# Reading an antibody interface on an acyl carrier protein

The antibody Fv in this study covers a patch of short helices and connecting loops on an acyl carrier protein from Paracoccaceae. One side of the patch is rich in aspartates, while the other exposes phenylalanine, valine and leucine side chains.

Target sequence: MLSAESIAELFSSVLGLDCDPDDSFFDLGGDSLSAVTLMTRLSALAGQPLPVSLLLDCQSPAELAAYLRSAPQVAGV

Starting antibody: VH: EVKLEESGGGLVQPGGSMKLSCAASGFTFSRDIMDWVRQSPEKGLEWVAEIFPKLFKGAIHYAESVKGRFTVSRDDSKSSVYLQMNSLRAEDTGIYYCSGRAFRYWGQGTLVTVSA VL: QVVLTQSPGIMSASPGEKVTITCSASSSVGKMYWFQQKPGTSPKLWIYSTKKLASGVPARFRGSGSGTSYSLTISRMEAEDAATYYCQQRSPFSYTFGGGTKLEIK

Numbering is sequential along each chain. Antibody residues are marked heavy-chain or light-chain, and unmarked residues belong to the target. All structures and outcomes here are computational predictions, not measurements.

At the outset, the heavy chain lies against the hydrophobic side and the helix beginning at S32, and the light chain faces the aspartates. Each design is made from, and compared with, the current lead, initially the starting antibody.

## Design 1

Heavy-chain I33->V/F52->N ranks far worse. In the current lead, both positions rest against F26, and heavy-chain F52, in CDR-H2, also reaches L56. The mutant cannot be placed reliably on the target, so its contacts are unknown. A shorter aliphatic side chain and a small polar amide plausibly cover this hydrophobic surface poorly.

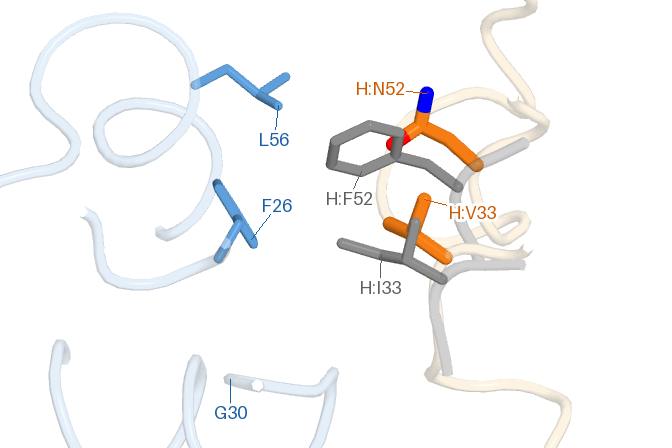
Heavy-chain I33->V/F52->N is overlaid on the earlier pose near F26, G30 and L56, with old side chains gray, new ones orange and target residues blue. Only one of the repeated predictions is pictured each time, with dashes for its possible hydrogen bonds; only those that persist from model to model count as bonds in the text.

## Design 2

With light-chain S49->H/K52->Y, the modelled interface deteriorates sharply. In CDR-L2, the original serine hydrogen-bonds to D23, while the lysine forms salt bridges with D20 and D23 and a hydrogen bond to the D18 backbone. Again, no dependable pose emerges. Losing a positive charge and adding bulky rings beside the acidic loop could each be responsible.

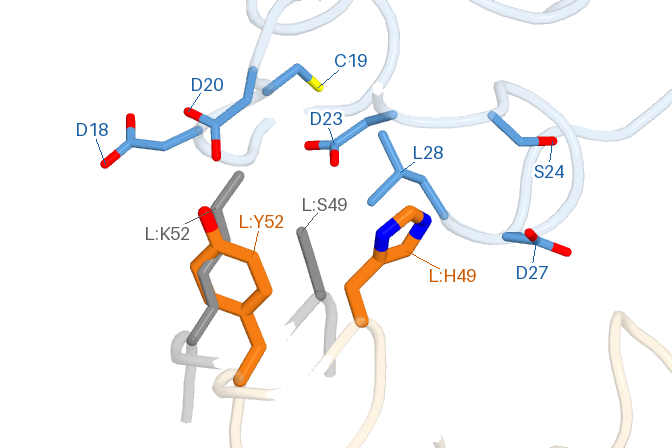
Light-chain S49->H/K52->Y is shown with target residues including D18, D20 and D23.

## Design 3

Heavy-chain R31->L/light-chain Y48->V is predicted to be neutral, and the current lead stays. The CDR-H1 leucine gives up the arginine's contacts with D31 and L33 but preserves the hydrogen bonding to S32, which uses main-chain atoms. The framework valine only grazes L28, where the tyrosine lay against it. Neither original side chain appears essential.

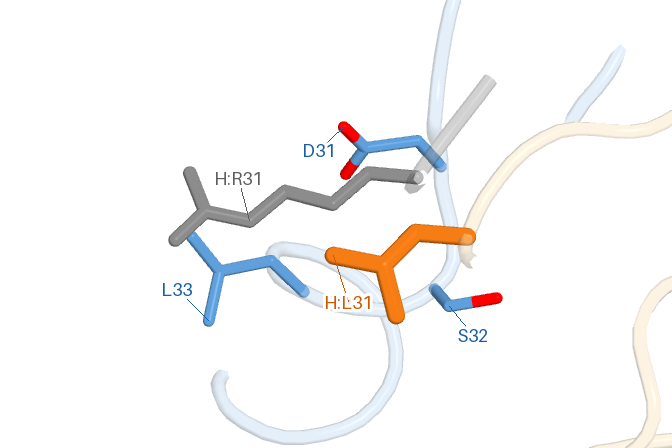
Heavy-chain R31->L is shown beside D31, S32 and L33.

## Design 4

The predicted effect of heavy-chain P53->S/F56->Y is strongly negative. The serine gains a hydrogen bond to S32, which the proline hardly touched. The tyrosine retains F26, V52 and L56 but loses A35. Its hydroxyl may be costly to bury among nonpolar groups, though removing the proline could also loosen CDR-H2.

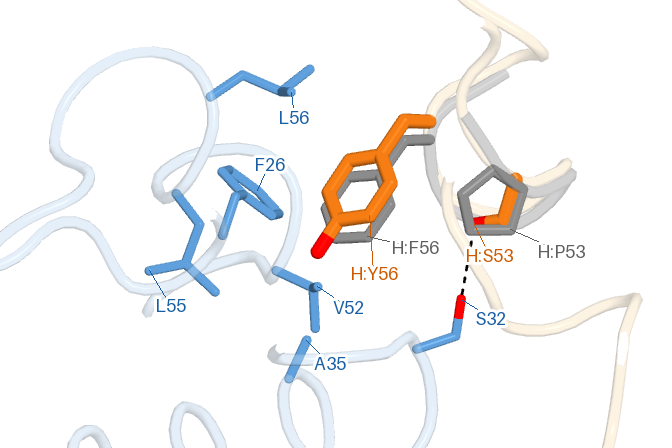
Heavy-chain P53->S/F56->Y is shown with F26, S32, A35, V52, L55 and L56.

## Design 5

Heavy-chain R31->Q/light-chain P92->K ranks better and becomes the current lead. The glutamine lets go of L33 but keeps the contact with D31 and the hydrogen bonding to S32. In CDR-L3, the lysine forms a salt bridge with E63, where the proline had no consistent partner. That charge pair is an attractive explanation, but the mutations' contributions cannot be separated.

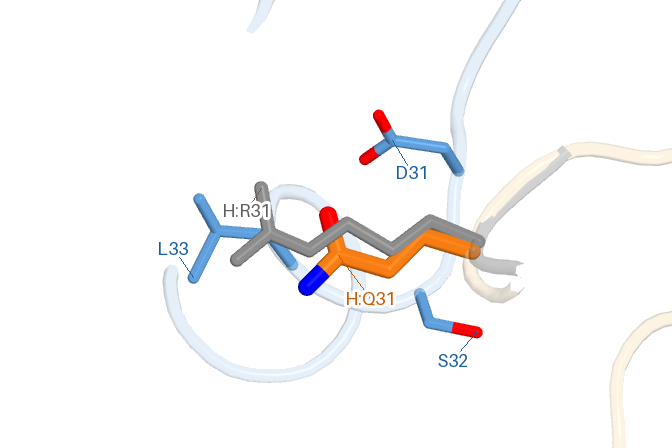
Heavy-chain R31->Q is shown beside D31, S32 and L33.

## Design 6

Heavy-chain F56->Y/light-chain Y48->D is predicted to be strongly deleterious. The new tyrosine again loses A35, and the aspartate replaces packing on L28 with a marginal approach to D27 and L28. Hydrogen bonds from light-chain S49 and R90 also disappear. A second large setback strengthens the suspicion against the tyrosine hydroxyl, although placing a carboxylate near this acidic surface may hurt too.

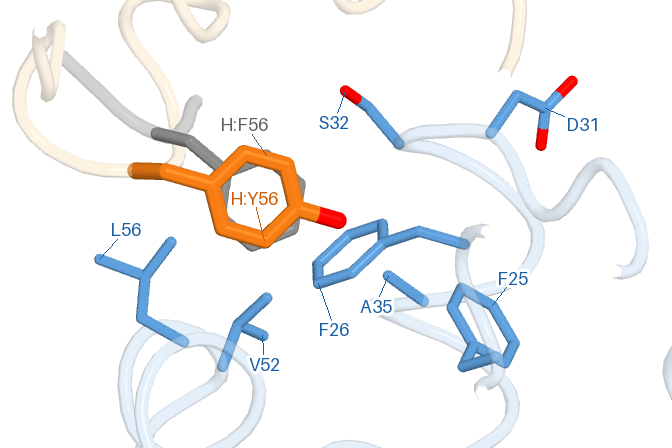
Heavy-chain F56->Y is shown among target residues including F26, A35, V52 and L56.

## Design 7

Heavy-chain R104->L/light-chain K92->I ranks much worse. The CDR-H3 arginine donated a hydrogen bond to the L28 backbone, whereas leucine makes no lasting contact. The isoleucine forfeits the E63 salt bridge and merely brushes Q59. Both mutations remove a positive charge and a polar interaction, a likely disadvantage against an acidic target.

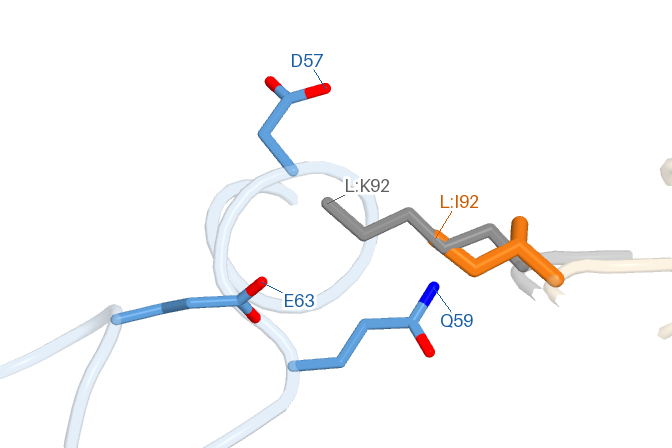
Light-chain K92->I is shown near D57, Q59 and E63.

## Design 8

The modelled interface improves with heavy-chain D32->N/light-chain G30->K, which becomes the current lead. The asparagine, like the aspartate before it, scarcely touches D31, but it removes a negative charge nearby. The CDR-L1 lysine forms a salt bridge with D22, which the glycine only skirted.

Other contacts shift. Light-chain K31 loses its bridge to D22, light-chain K52 loses its bridge to D20, and heavy-chain R104 moves its backbone hydrogen bond from L28 to D27. The benefit may therefore reflect overall charge complementarity more than any particular pair.

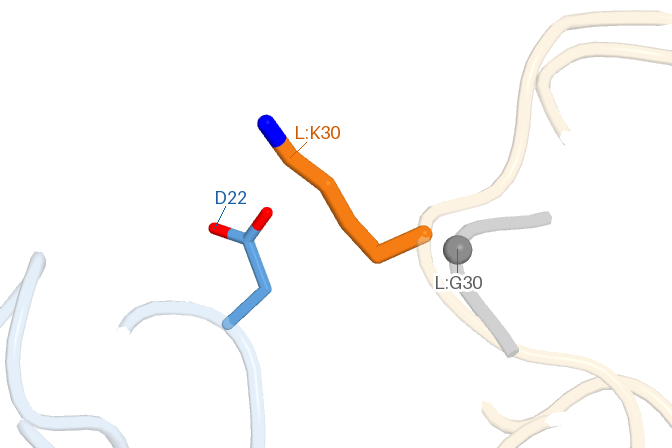
Light-chain G30->K is shown beside D22.

## Design 9

For heavy-chain N32->L/light-chain K31->R, the predicted effect is large and negative. The leucine remains at the margin of D31. The arginine abandons the lysine's salt bridges with D20 and D23 for one with D27 and a hydrogen bond to the D22 backbone, while light-chain K30 loses its bridge to D22. Arginine preserves the charge, but its longer, broader side chain may fit this loop less well.

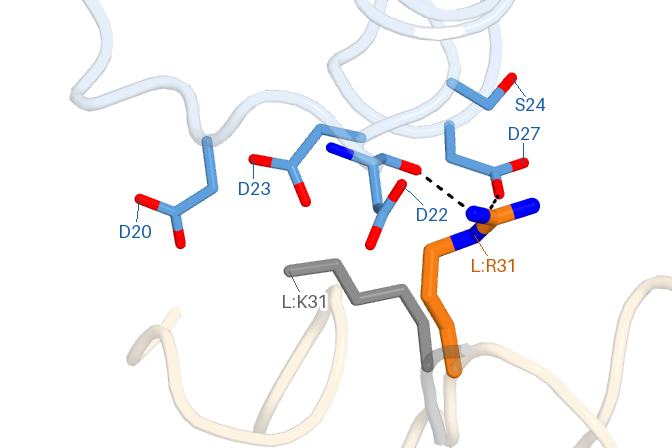
Light-chain K31->R is shown with D20, D22, D23, S24 and D27.

## Design 10

Heavy-chain R101->K/light-chain S49->V is predicted to be beneficial and takes over as the current lead. The CDR-H3 lysine stays against G29 without the arginine's hydrogen bond to its backbone. The valine exchanges a hydrogen bond to D23 for packing against D23 and L28, and light-chain K30 loses its salt bridge to D22. Since these polar contacts are lost, a snugger fit beside L28 is a reasonable guess at the source of the gain.

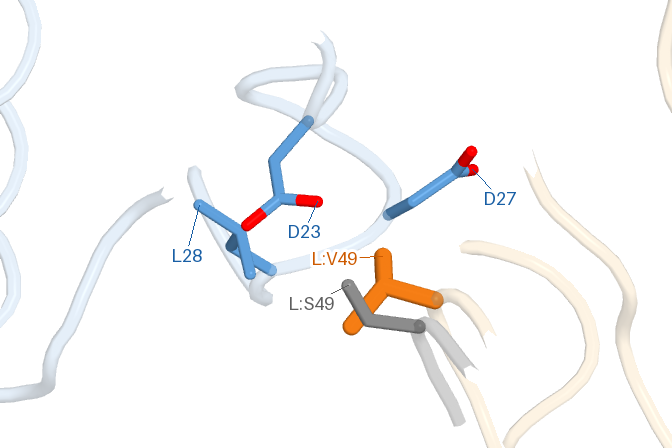
Light-chain S49->V is shown with D23, D27 and L28.

## Design 11

Heavy-chain N32->Y/F52->L ranks worse. The tyrosine turns a glancing contact with D31 into packing and a hydrogen bond. The leucine keeps L56 but loses F26. Removing the aromatic ring may cost more than the new bond repays, although the tyrosine could carry a penalty of its own.

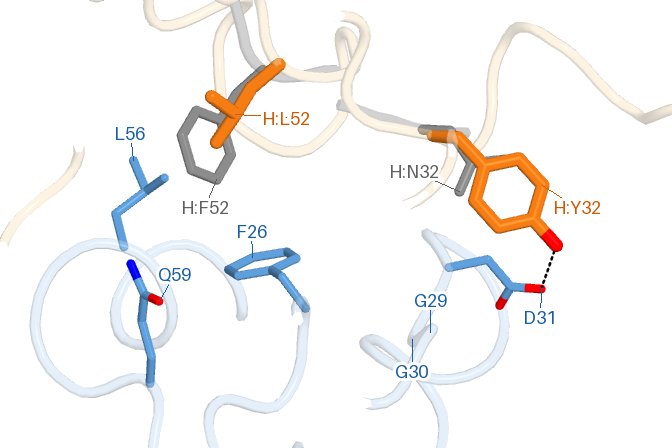
Heavy-chain N32->Y/F52->L is shown with target residues including F26, D31 and L56.

## Design 12

Heavy-chain L55->P/light-chain Y33->H leaves the ranking essentially unchanged, so the current lead stands. The CDR-H2 proline retains the leucine's contact with S32 but not V52. In CDR-L1, histidine still lies against D27 without the tyrosine's hydrogen bond. The lost interactions seem dispensable in this combination.

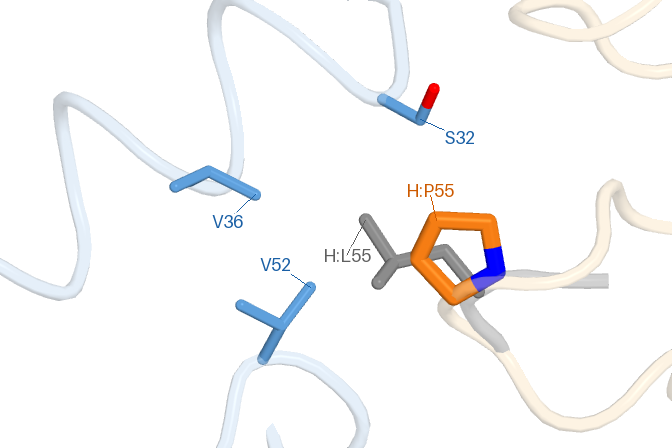
Heavy-chain L55->P is shown near S32, V36 and V52.

## Design 13

The modelled interface deteriorates markedly with heavy-chain A102->F/light-chain R90->Y. The CDR-H3 phenylalanine presses against F26 and D27, which the alanine hardly reached. In CDR-L3, tyrosine replaces the arginine's salt bridge to D27 with a hydrogen bond. The lost charge pair is a likely cause, though crowding by the new rings is also possible.

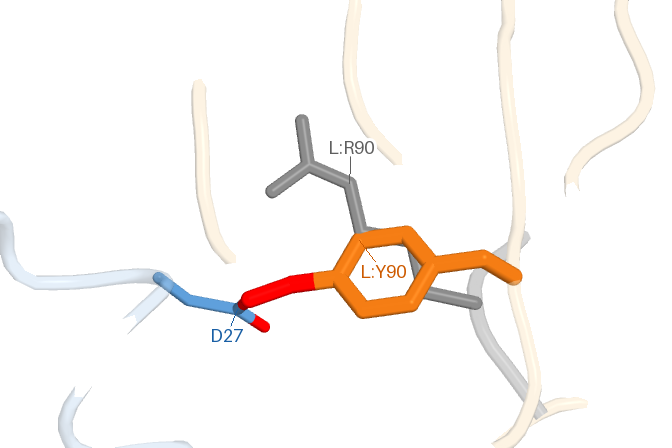
Light-chain R90->Y is shown beside D27.

## Design 14

Heavy-chain F56->L/light-chain Y48->T ranks about level with the current lead, which is retained. The leucine holds F26 and V52 but loses the target's A35, L55 and L56. The threonine trades packing on L28 for a hydrogen bond to the D27 backbone. Because A35 is lost here without an overall penalty, polarity or extra length better explains the results with tyrosine at heavy-chain position 56.

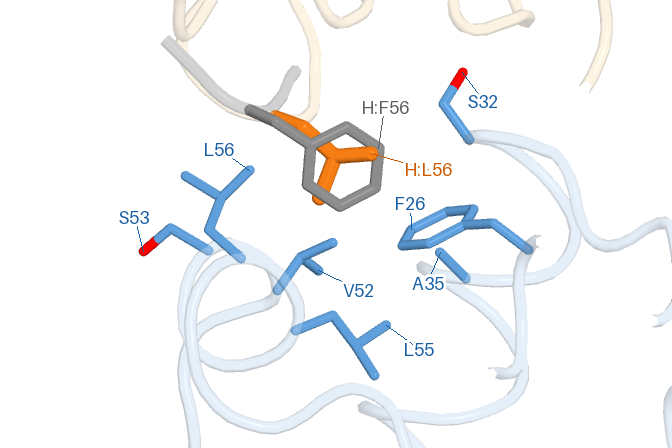
Heavy-chain F56->L is shown among target residues including F26, A35, V52, L55 and L56.

## Design 15

The predicted effect of heavy-chain F52->Y/K101->H is neutral, and neither mutation is carried forward. The tyrosine preserves packing on F26 and L56 and adds a hydrogen bond to Q59. The histidine rests on G29 as the lysine did. A hydroxyl seems acceptable on this ring, perhaps because it finds a polar partner.

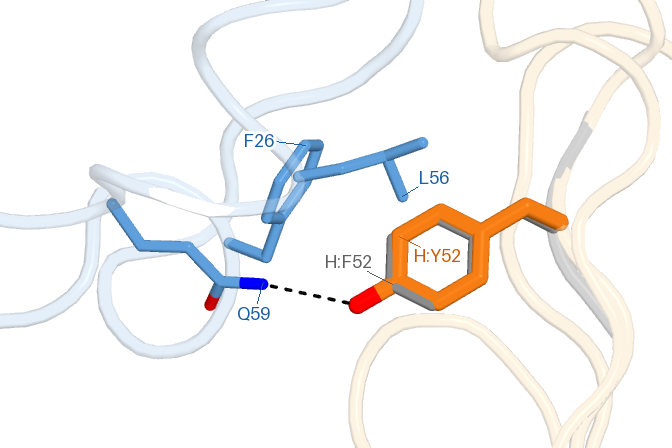
Heavy-chain F52->Y is shown with F26, L56 and Q59.

## Design 16

Heavy-chain F52->L/light-chain R90->N is predicted to be deleterious. This time the leucine keeps F26 and loses L56, suggesting that it cannot span the surface an aromatic ring covers. The asparagine offers D27 a hydrogen bond in place of a salt bridge. Either change could explain the decline, which occurs even though light-chain F93 now touches F26 and L56.

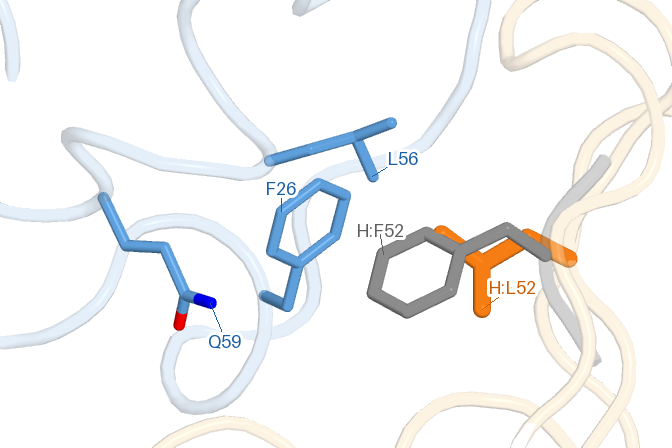
Heavy-chain F52->L is shown with F26, L56 and Q59.

## Design 17

With light-chain K31->E/V49->A, the design ranks worse. The glutamate removes the salt bridges to D20 and D23 and brings a like charge close to D23. The alanine is too short to maintain the valine's packing on D23 and L28. Light-chain K52 picks up bridges to those aspartates, but apparently cannot make up for the losses.

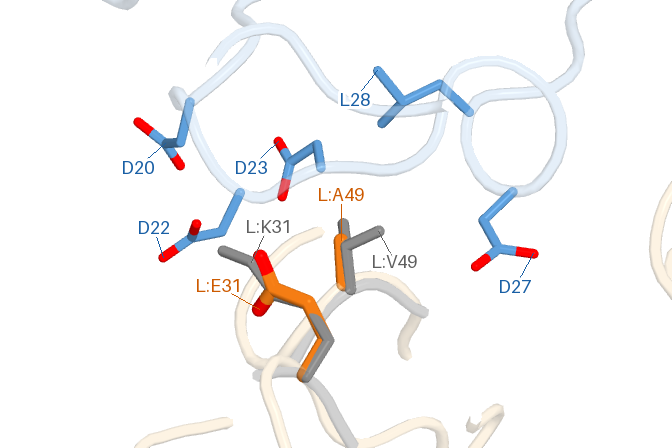
Light-chain K31->E/V49->A is shown with D20, D22, D23, D27 and L28.

## Design 18

Heavy-chain A59->P/light-chain R90->Y has a strongly negative predicted effect. The CDR-H2 proline contacts L56 just as the alanine did. The tyrosine has no stable target contact, so the D27 salt bridge is gone, and light-chain K31 loses its bridge to D20. Every replacement of light-chain R90 has accompanied a decline, which points to the arginine, although backbone strain from proline cannot be excluded.

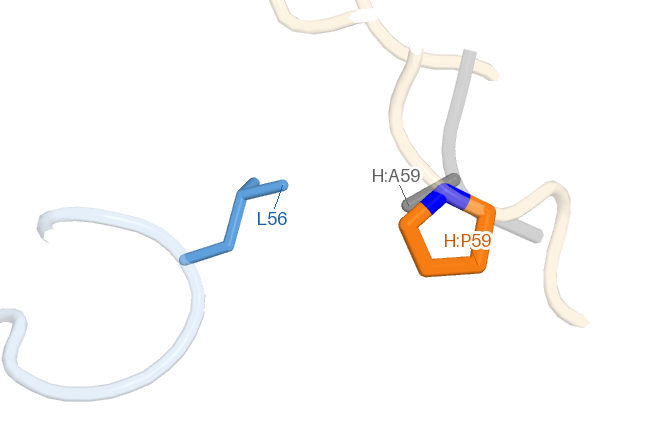
Heavy-chain A59->P is shown beside L56.

## What the predictions favor against this target

Design 10 is the best overall and ranks far above the start, with a confidently modelled interface. It carries heavy-chain R31->Q/D32->N/R101->K and light-chain G30->K/S49->V/P92->K.

Final sequence: VH: EVKLEESGGGLVQPGGSMKLSCAASGFTFSQNIMDWVRQSPEKGLEWVAEIFPKLFKGAIHYAESVKGRFTVSRDDSKSSVYLQMNSLRAEDTGIYYCSGKAFRYWGQGTLVTVSA VL: QVVLTQSPGIMSASPGEKVTITCSASSSVKKMYWFQQKPGTSPKLWIYVTKKLASGVPARFRGSGSGTSYSLTISRMEAEDAATYYCQQRSKFSYTFGGGTKLEIK

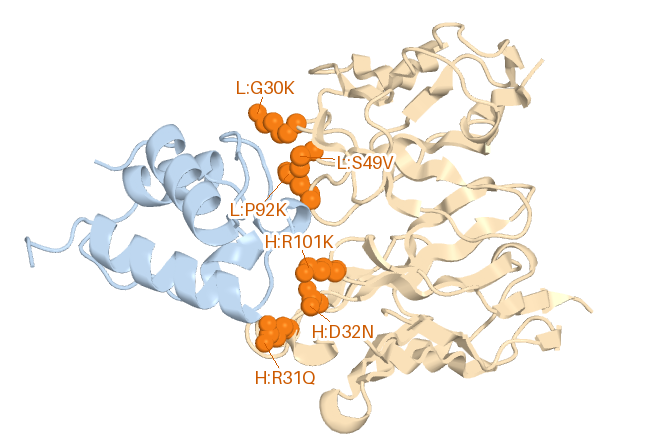
The whole final complex is shown with the target pale blue, the antibody pale orange and the side chains that differ from the start as orange spheres.

Mutations were always made in pairs, so preferences at single positions remain inferences.

On the acidic side, the predictions favor well-placed positive charges: light-chain K31 facing D20 and D23, light-chain R90 paired with D27, and heavy-chain R104 at the neighboring backbone. Light-chain K52 is worth keeping near D18. Lysines at light-chain positions 30 and 92 arrived with improvements, although their salt bridges are not evident in the final model. Neutral asparagine suits heavy-chain position 32, and compact valine suits light-chain position 49.

On the hydrophobic side, the predictions favor an aromatic ring at heavy-chain position 52, spanning F26 and L56, with heavy-chain I33 alongside. Heavy-chain position 56 is best kept nonpolar, as phenylalanine or leucine, against F26 and V52. Heavy-chain position 31 maintains its hydrogen bonding to S32 with varied side chains, and heavy-chain positions 55 and 101 and light-chain positions 33 and 48 also allow some variation.

The models argue against acidic side chains near the target's aspartates, replacement of light-chain K31 or R90, tyrosine at heavy-chain position 56, and nonaromatic residues at heavy-chain position 52. An added hydrogen bond is not predicted to compensate reliably for lost hydrophobic coverage or a lost charge pair.